The target is a tetratricopeptide repeat protein from Nocardiopsaceae.

Target sequence: MTEQHSEDCEAPRIPRPAATPEALPKAVSRITPSRLKEFDRRLVEACTEALELQRLSPLHLFCFSWAHFIEIERHPATARRLAELENMVGTGHPDTRSAVQEISRILRETDAALGR

Starting minibinder sequence: DEDIEEMEELLEELYDELEDEGLDTVEEFKKAFTKFFNKFVPVLRKRYKKEGVSEEKAEKIIEFLKKAFKKLMKKGKLSFVDAMRFLRGLVLLQ

The predicted pose of the binder on its target:
């Protein structure tokens, strides 16, 4: 068996939501309710741009970005580690270079989980 | 698709710069992100032209992306994660 066990000690807080404007706000409200106003504002912006352009690409980018955020945040251990790494980078910690490499790995793994 | 490959190559160049060049300050990271974004925009413009998107619509999409990128670069302290997520999204969604 090839299961990864460390994240299994902390089951995901919610199932993976669909990357849609219907499912994502429910996930944001459960995981990070303080960001729901930002989510709503950015949704309006994405819809406005999509209508102006007559293309869905602003909505696709919006949904990808929030789905990616939620995919990380729904795993408590990953969310805590990523926050630690981002703080190291933001404060110029001596291990910033290794933090960048680990951040890159987490982001690539999250892309893969979302089928990208 | 030739344009997607070019975009992916730009992303790999960004990763190489971030991981191999010894960057370790916020200002160095912002410079690398900006270099990537400035190279990405012409490739995206070319792709839109090939897809038959009018020049007016293409420039509006690009202006939207420029505004989003500027917010990420001006957000007090740099959110490295948010910036990478945005830039990766630009490539992965093509």
């Amino acid at each position: 068996m090839t299961e990864q066990h460390s994240e299994d000690c902390e089951a995901p807080r919610i199932p993976r939501p669909a990357a849609t404007p219907e499912a994502l706000p429910k996930a944001v409200s459960r995981i990070t309710p303080s960001r729901l106003k930002e989510f709503d504002r950015r949704l309006v912006e994405a819809c406005t741009e999509a209508l102006e352009l007559q293309r869905l690409s602003p909505l696709h980018l919006f949904c990808f970005s929030w789905a990616h955020f939620i995919e990380i945040e729904r795993h408590p251990a990953t969310a805590r580690r990523l926050a630690e790494l981002e703080n190291m980078v933001g404060t110029g910690h001596p291990d910033t270079r290794s933090a960048v490499q680990e951040i890159s790995r987490i982001l690539r793994e999250t892309d893969a989980a979302l089928g990208r | 698709d030739e344009d997607i490959e070019e975009m992916e190559e730009l992303l790999e160049e960004l990763y190489d710069e971030l991981e191999d060049e010894g960057l370790d300050t916020v200002e160095e990271f912002k410079k690398a992100f900006t270099k990537f974004f400035n190279k990405f925009v012409p490739v995206l413009r070319k792709r839109y032209k090939k897809e038959g998107v009018s020049e007016e619509k293409a420039e509006k999409i690009i202006e939207f992306l420029k505004k989003a990128f500027k917010k990420l670069m001006k957000k007090g302290k740099l959110s490295f994660v948010d910036a990478m997520r945005f830039l990766r999204g630009l490539v992965l969604l093509q």

All structures and outcomes described here are computed predictions, and none has been measured in an experiment.

In the first round, R85→M/L93→F ranks lower than the starting design, which remains the template. In helix 4 of the binder, R85 lies against target S65, H68 and F69 and hydrogen-bonds to H68, whereas methionine keeps only the packing against H68. The phenylalanine at loop position 93 retains the leucine's contacts and also reaches target R116. The lost arginine is therefore the likelier cause, although the two substitutions are not separated.

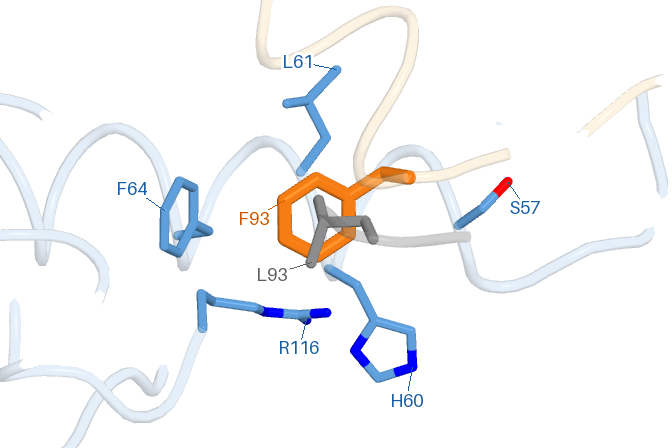
L93→F beside target H60, L61, F64 and R116, with the old side chain in gray, the new one in orange and target residues in blue. Each close-up shows one of several predicted models, with close polar atoms joined by dashes; the discussion ignores those that don't recur across predictions.

Y15→L/R85→E is predicted to destabilize the complex greatly. Binder Y15, in helix 1, rests on target S104 and R108, while the smaller leucine only grazes S104. Glutamate at position 85 still hydrogen-bonds to target H68 but loses S65 and F69, suggesting that this bond alone does not reproduce what the long arginine provides.

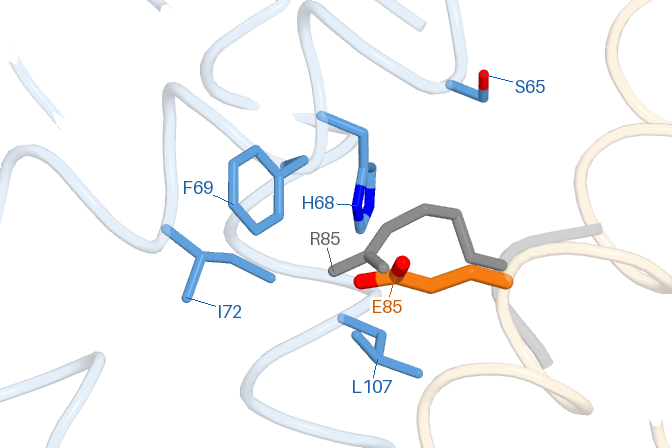
R85→E with target S65, H68 and F69.

The pair L23→I/E51→D is predicted to be harmless but no improvement, and is not kept. The backbone of binder loop residue 23 gains a hydrogen bond to target R97, while shortening the acid in helix 2 removes its salt bridge to target R55. These changes may cancel, or both may matter little.

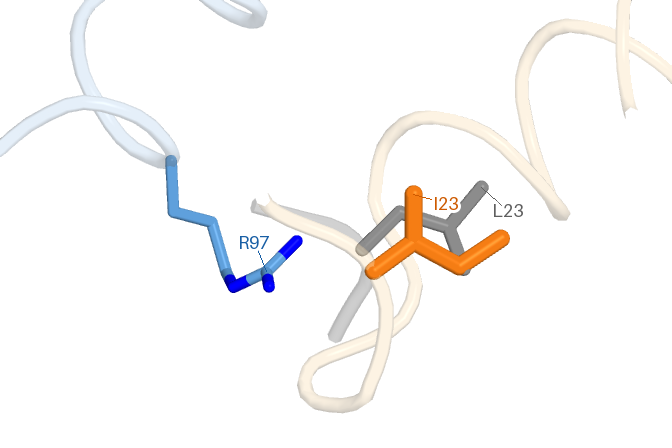
L23→I next to target R97.

With Y15→E/V81→W, the design ranks far lower. Glutamate makes no lasting contact where the tyrosine met target S104 and R108. Tryptophan in helix 4 gives up target I103 and reaches F69, I72 and L107, but the nearby hydrogen bonds from binder S79 to target E86 and from binder R85 to target H68 disappear. The large ring may gain its contacts by displacing its neighbours.

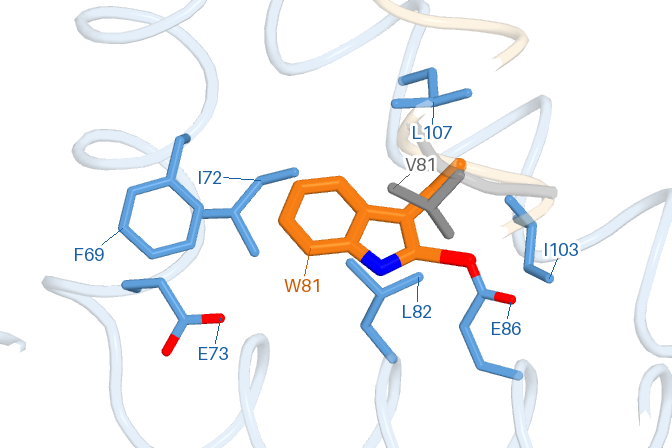
V81→W among target F69, I72, L82, E86, I103 and L107.

L78→E/F86→H is predicted to be very harmful. Binder loop position 78 only brushes target E86 before and after, but the substitution brings one acid near another. In helix 4, histidine still meets target L61, though it is a more polar partner for leucine than phenylalanine is. Either mismatch could contribute, and binder S79 again loses its hydrogen bond to target E86.

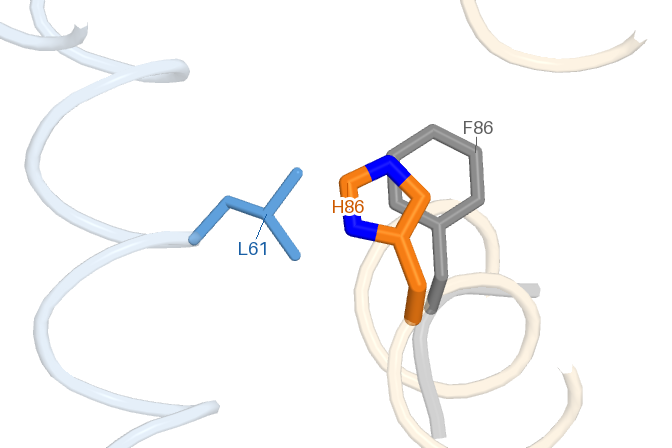
F86→H beside target L61.

The next round, Y15→F/F80→W, ranks far below the template. Without its hydroxyl, the ring at position 15 keeps target S104 but loses R108. Tryptophan in helix 4 touches the same hydrophobic patch as F80, formed by target V89, V100 and I103. Binder D24 and F29 both lose target T96, so the added bulk may disturb the adjoining interface.

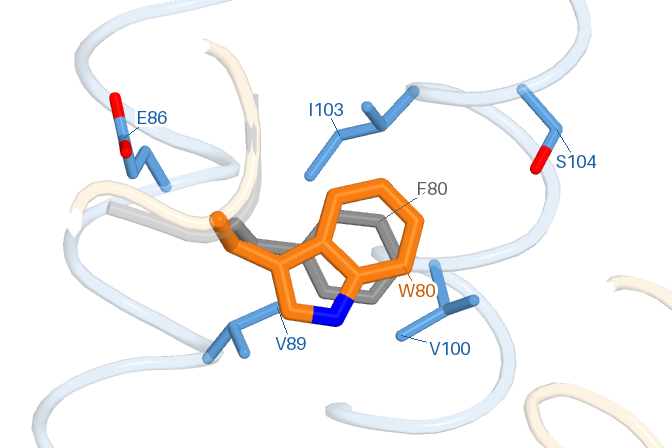
F80→W with target E86, V89, V100 and I103.

F29→L/F64→Y is predicted to destabilize the complex. From helix 2, binder F29 spans target V89, T96 and V100, of which leucine reaches only V100. Tyrosine in helix 3 preserves the packing against target E49 and P58. Reduced coverage at position 29 is the more visible explanation, though a cost from the added hydroxyl cannot be excluded.

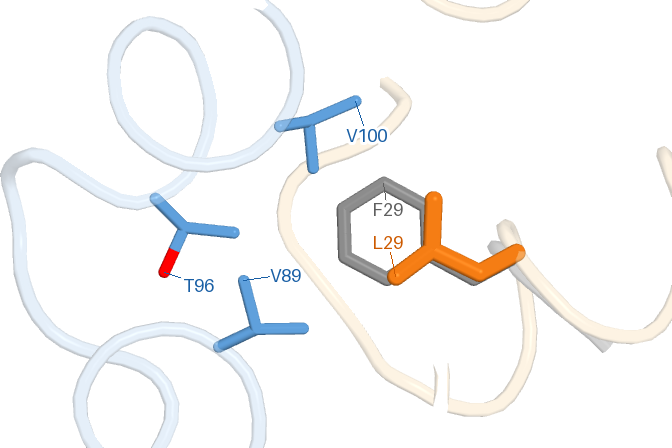
F29→L facing target V89, T96 and V100.

L10→I/Y15→R leaves the ranking essentially unchanged, and the template stands. Binder position 10 has no persistent target contact with either side chain. Arginine at position 15 gives up the tyrosine's packing and sits near the like-charged target R108, while new contacts form elsewhere, including binder F64 with target L53. These may compensate, and the tyrosine appears not to be indispensable.

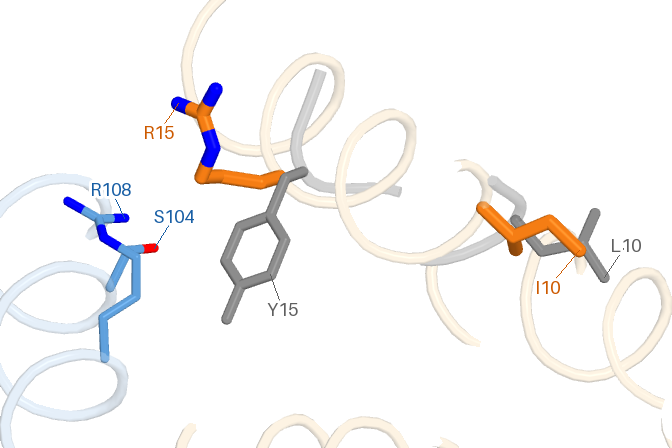
L10→I/Y15→R, shown with target S104 and R108.

A large drop in rank follows V26→N/G89→W. Position 26, in helix 2, is marginal to the interface in both forms. Binder G89, in helix 4, lies just within reach of target L61 and F64, and tryptophan there packs against target F64, S65 and H68. The added contacts do not explain the drop, although a site that holds glycine may have little room for so large a ring.

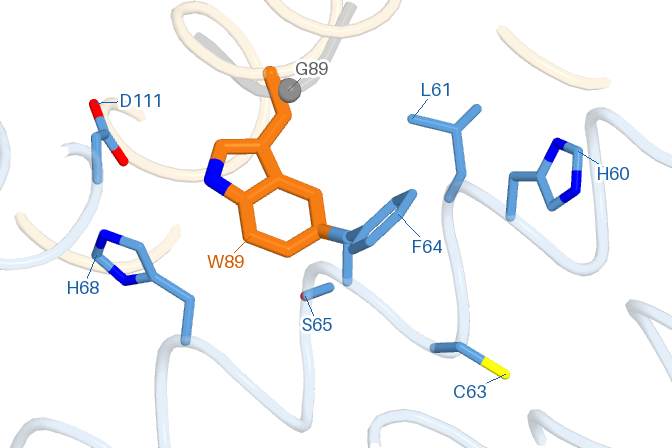
G89→W with target L61, F64, S65 and H68.

E19→Y/L23→A is predicted to be neutral and is not carried forward. In helix 1, tyrosine extends the glutamate's contact with target Q101 to V100 and S104, and makes hydrogen bonds to S104 and, through a backbone group, R97. The alanine scarcely meets target R97. A broader footprint here brings no evident benefit.

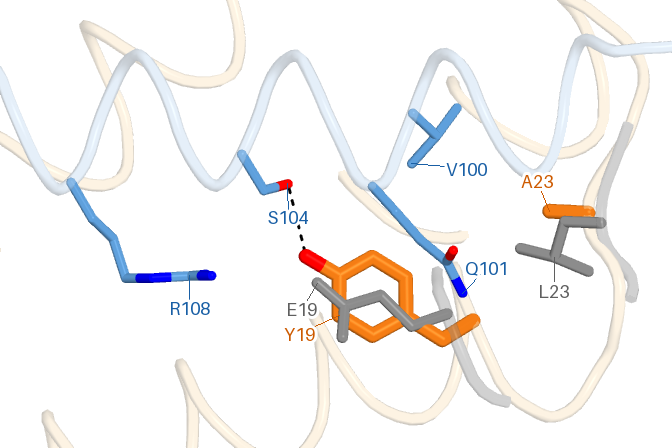
E19→Y/L23→A, shown with target V100, Q101 and S104.

The design carrying I61→T/R85→Q ranks lower. Threonine in helix 3 still touches target L53, though it offers less hydrophobic surface than isoleucine. Glutamine at position 85 keeps the hydrogen bond to target H68 but, like methionine and glutamate, loses S65 and F69. This recurring loss points to the importance of arginine's reach.

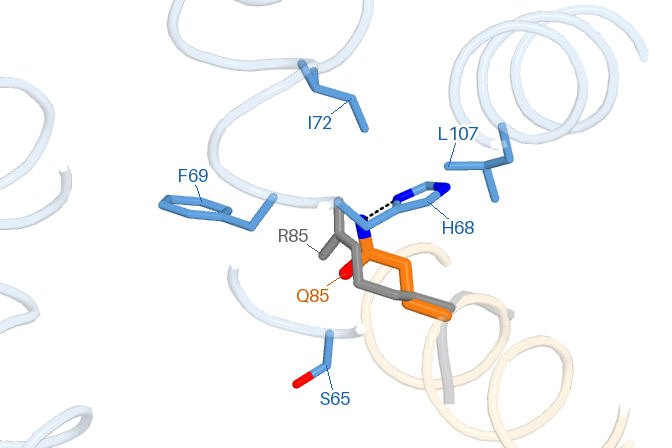
R85→Q near target S65, H68 and F69.

Y15→R/R85→E is predicted to be strongly destabilizing. Arginine again lies near target R108, and glutamate again contacts only target H68. Since Y15→R was tolerated alongside L10→I, the glutamate is the probable cause. The drop exceeds that in the rounds with methionine or glutamine, so a negative charge may add to the cost of lost packing.

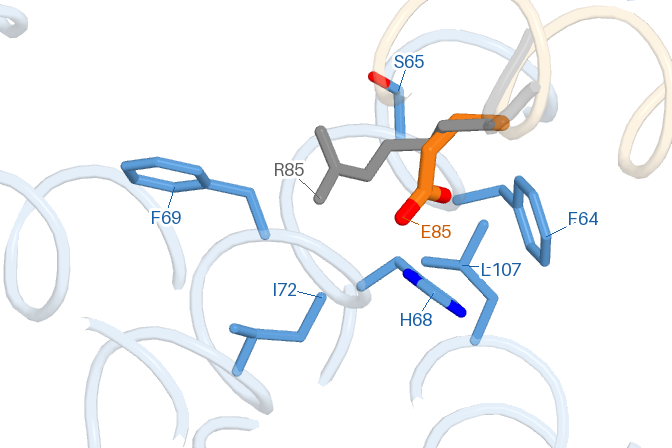
R85→E with target F64, S65, H68 and F69.

I61→E/M84→A is predicted to stabilize the complex, and this design becomes the template. Where isoleucine touched only target L53, glutamate keeps that contact and adds a salt bridge to R55 and a hydrogen bond to S57. Its carbon stem can pack while its carboxylate engages the polar groups beyond. In helix 4, alanine largely relinquishes the methionine's contact with target L107. The new polar interactions plausibly account for the gain, but the smaller alanine may also help the helix settle.

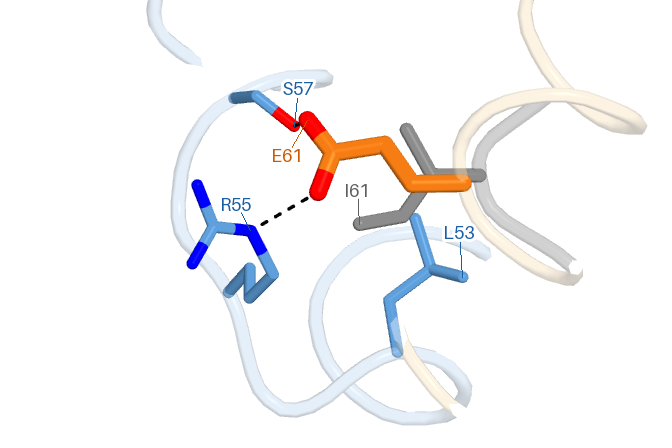
I61→E beside target L53, R55 and S57.

Against this new template, L90→F/L92→H ranks far lower. Both positions lie in helix 4. Phenylalanine keeps the contact with target L61, while histidine retains target F64 and R116 but loses D111. At the other end of the helix, binder F80 loses target V89 and its backbone hydrogen bond to E86, suggesting that extra bulk or polarity shifts the whole helix.

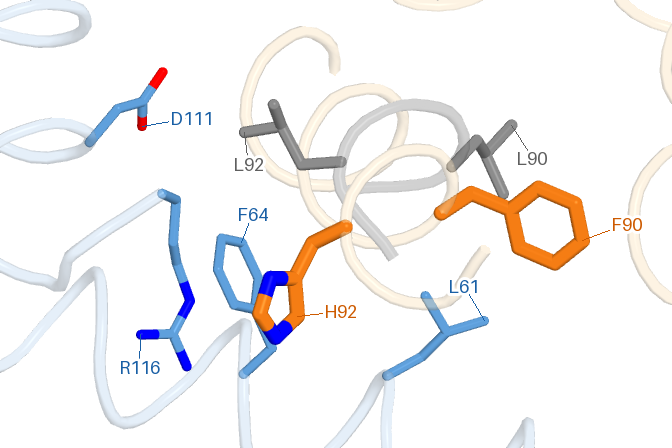
L90→F/L92→H with target L61, F64, D111 and R116.

F80→I/Q94→P is predicted to be helpful, and both substitutions enter the template. Isoleucine keeps target V89 and V100, although it loses I103 and the backbone hydrogen bond to E86. At the binder's C-terminus, proline rests against target H60, where glutamine had no stable partner. Binder Y15 also moves from target S104 to L107 and R108 and hydrogen-bonds to D111. The benefit could arise from either substitution, directly or through this rearrangement.

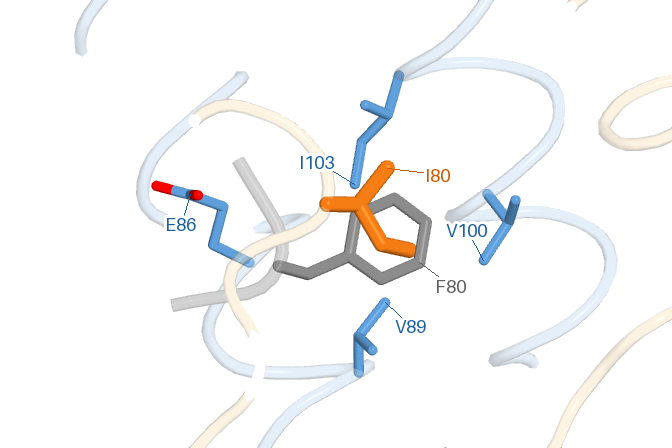
F80→I among target E86, V89, V100 and I103.

L23→K/E61→T is predicted to do substantial harm and is discarded. Binder position 23 remains at the fringe of target R97. Threonine at position 61 loses the salt bridge to target R55, the hydrogen bond to S57 and the packing against both, leaving only a glancing contact with L53. This supports the inference that the glutamate contributed to the earlier gain.

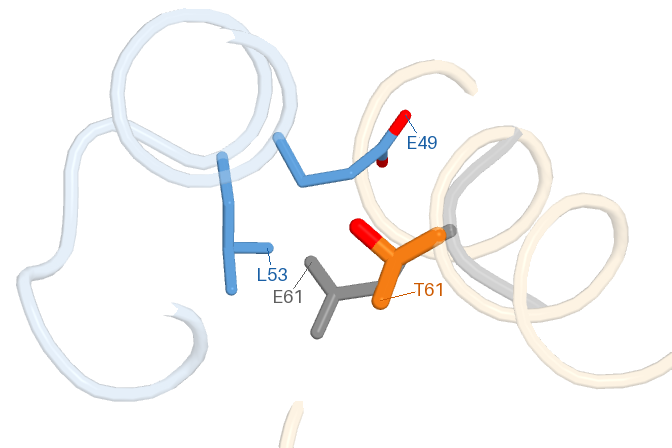
E61→T with target E49 and L53, the old binder overlaid on the new pose.

The best design carries I61→E/F80→I/M84→A/Q94→P. It ranks far higher than the starting design, and its interface is predicted with confidence.

Final sequence: DEDIEEMEELLEELYDELEDEGLDTVEEFKKAFTKFFNKFVPVLRKRYKKEGVSEEKAEKEIEFLKKAFKKLMKKGKLSIVDAARFLRGLVLLP

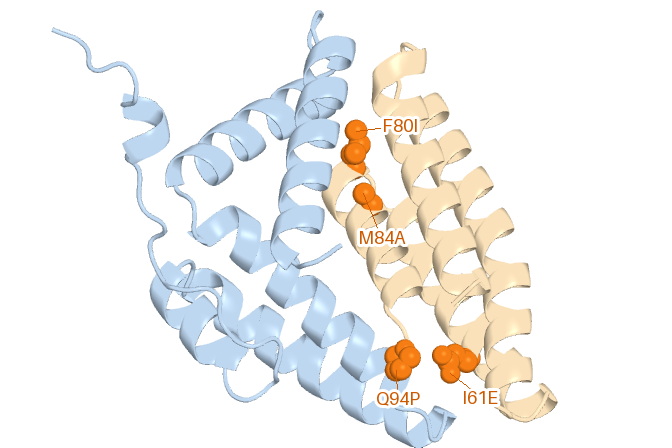
The final complex, with the target in pale blue, the binder in pale orange and the side chains that differ from the start as orange spheres.

Taken together, the predictions favor a binder whose helix 4 and tail present moderately sized hydrophobic side chains: I80 against target V89 and V100, V81 against target L82 and L107, L92 against target F64, L93 against target L61, and P94 against target H60. Aromatic rings extend this surface, with binder F29 covering target V89, T96 and V100, and binder F64 covering target E49, L53 and P58. The best-supported polar preferences are an arginine at binder position 85, reaching across target S65, H68 and F69, and a glutamate at position 61, engaging target R55 and S57. The final model also pairs binder R88 with target D111 and the acids of helix 1 with target R108 and R116, although no round isolates these pairings.

The predictions disfavor shorter or acidic residues at binder position 85 and threonine at 61. They also weigh against tryptophan at 80, 81 or 89 and histidine in place of the hydrophobic residues at 86 or 92, with the caution that each was tried alongside another substitution. On this target, matching side-chain size and charge appears to count for more than simply adding contacts.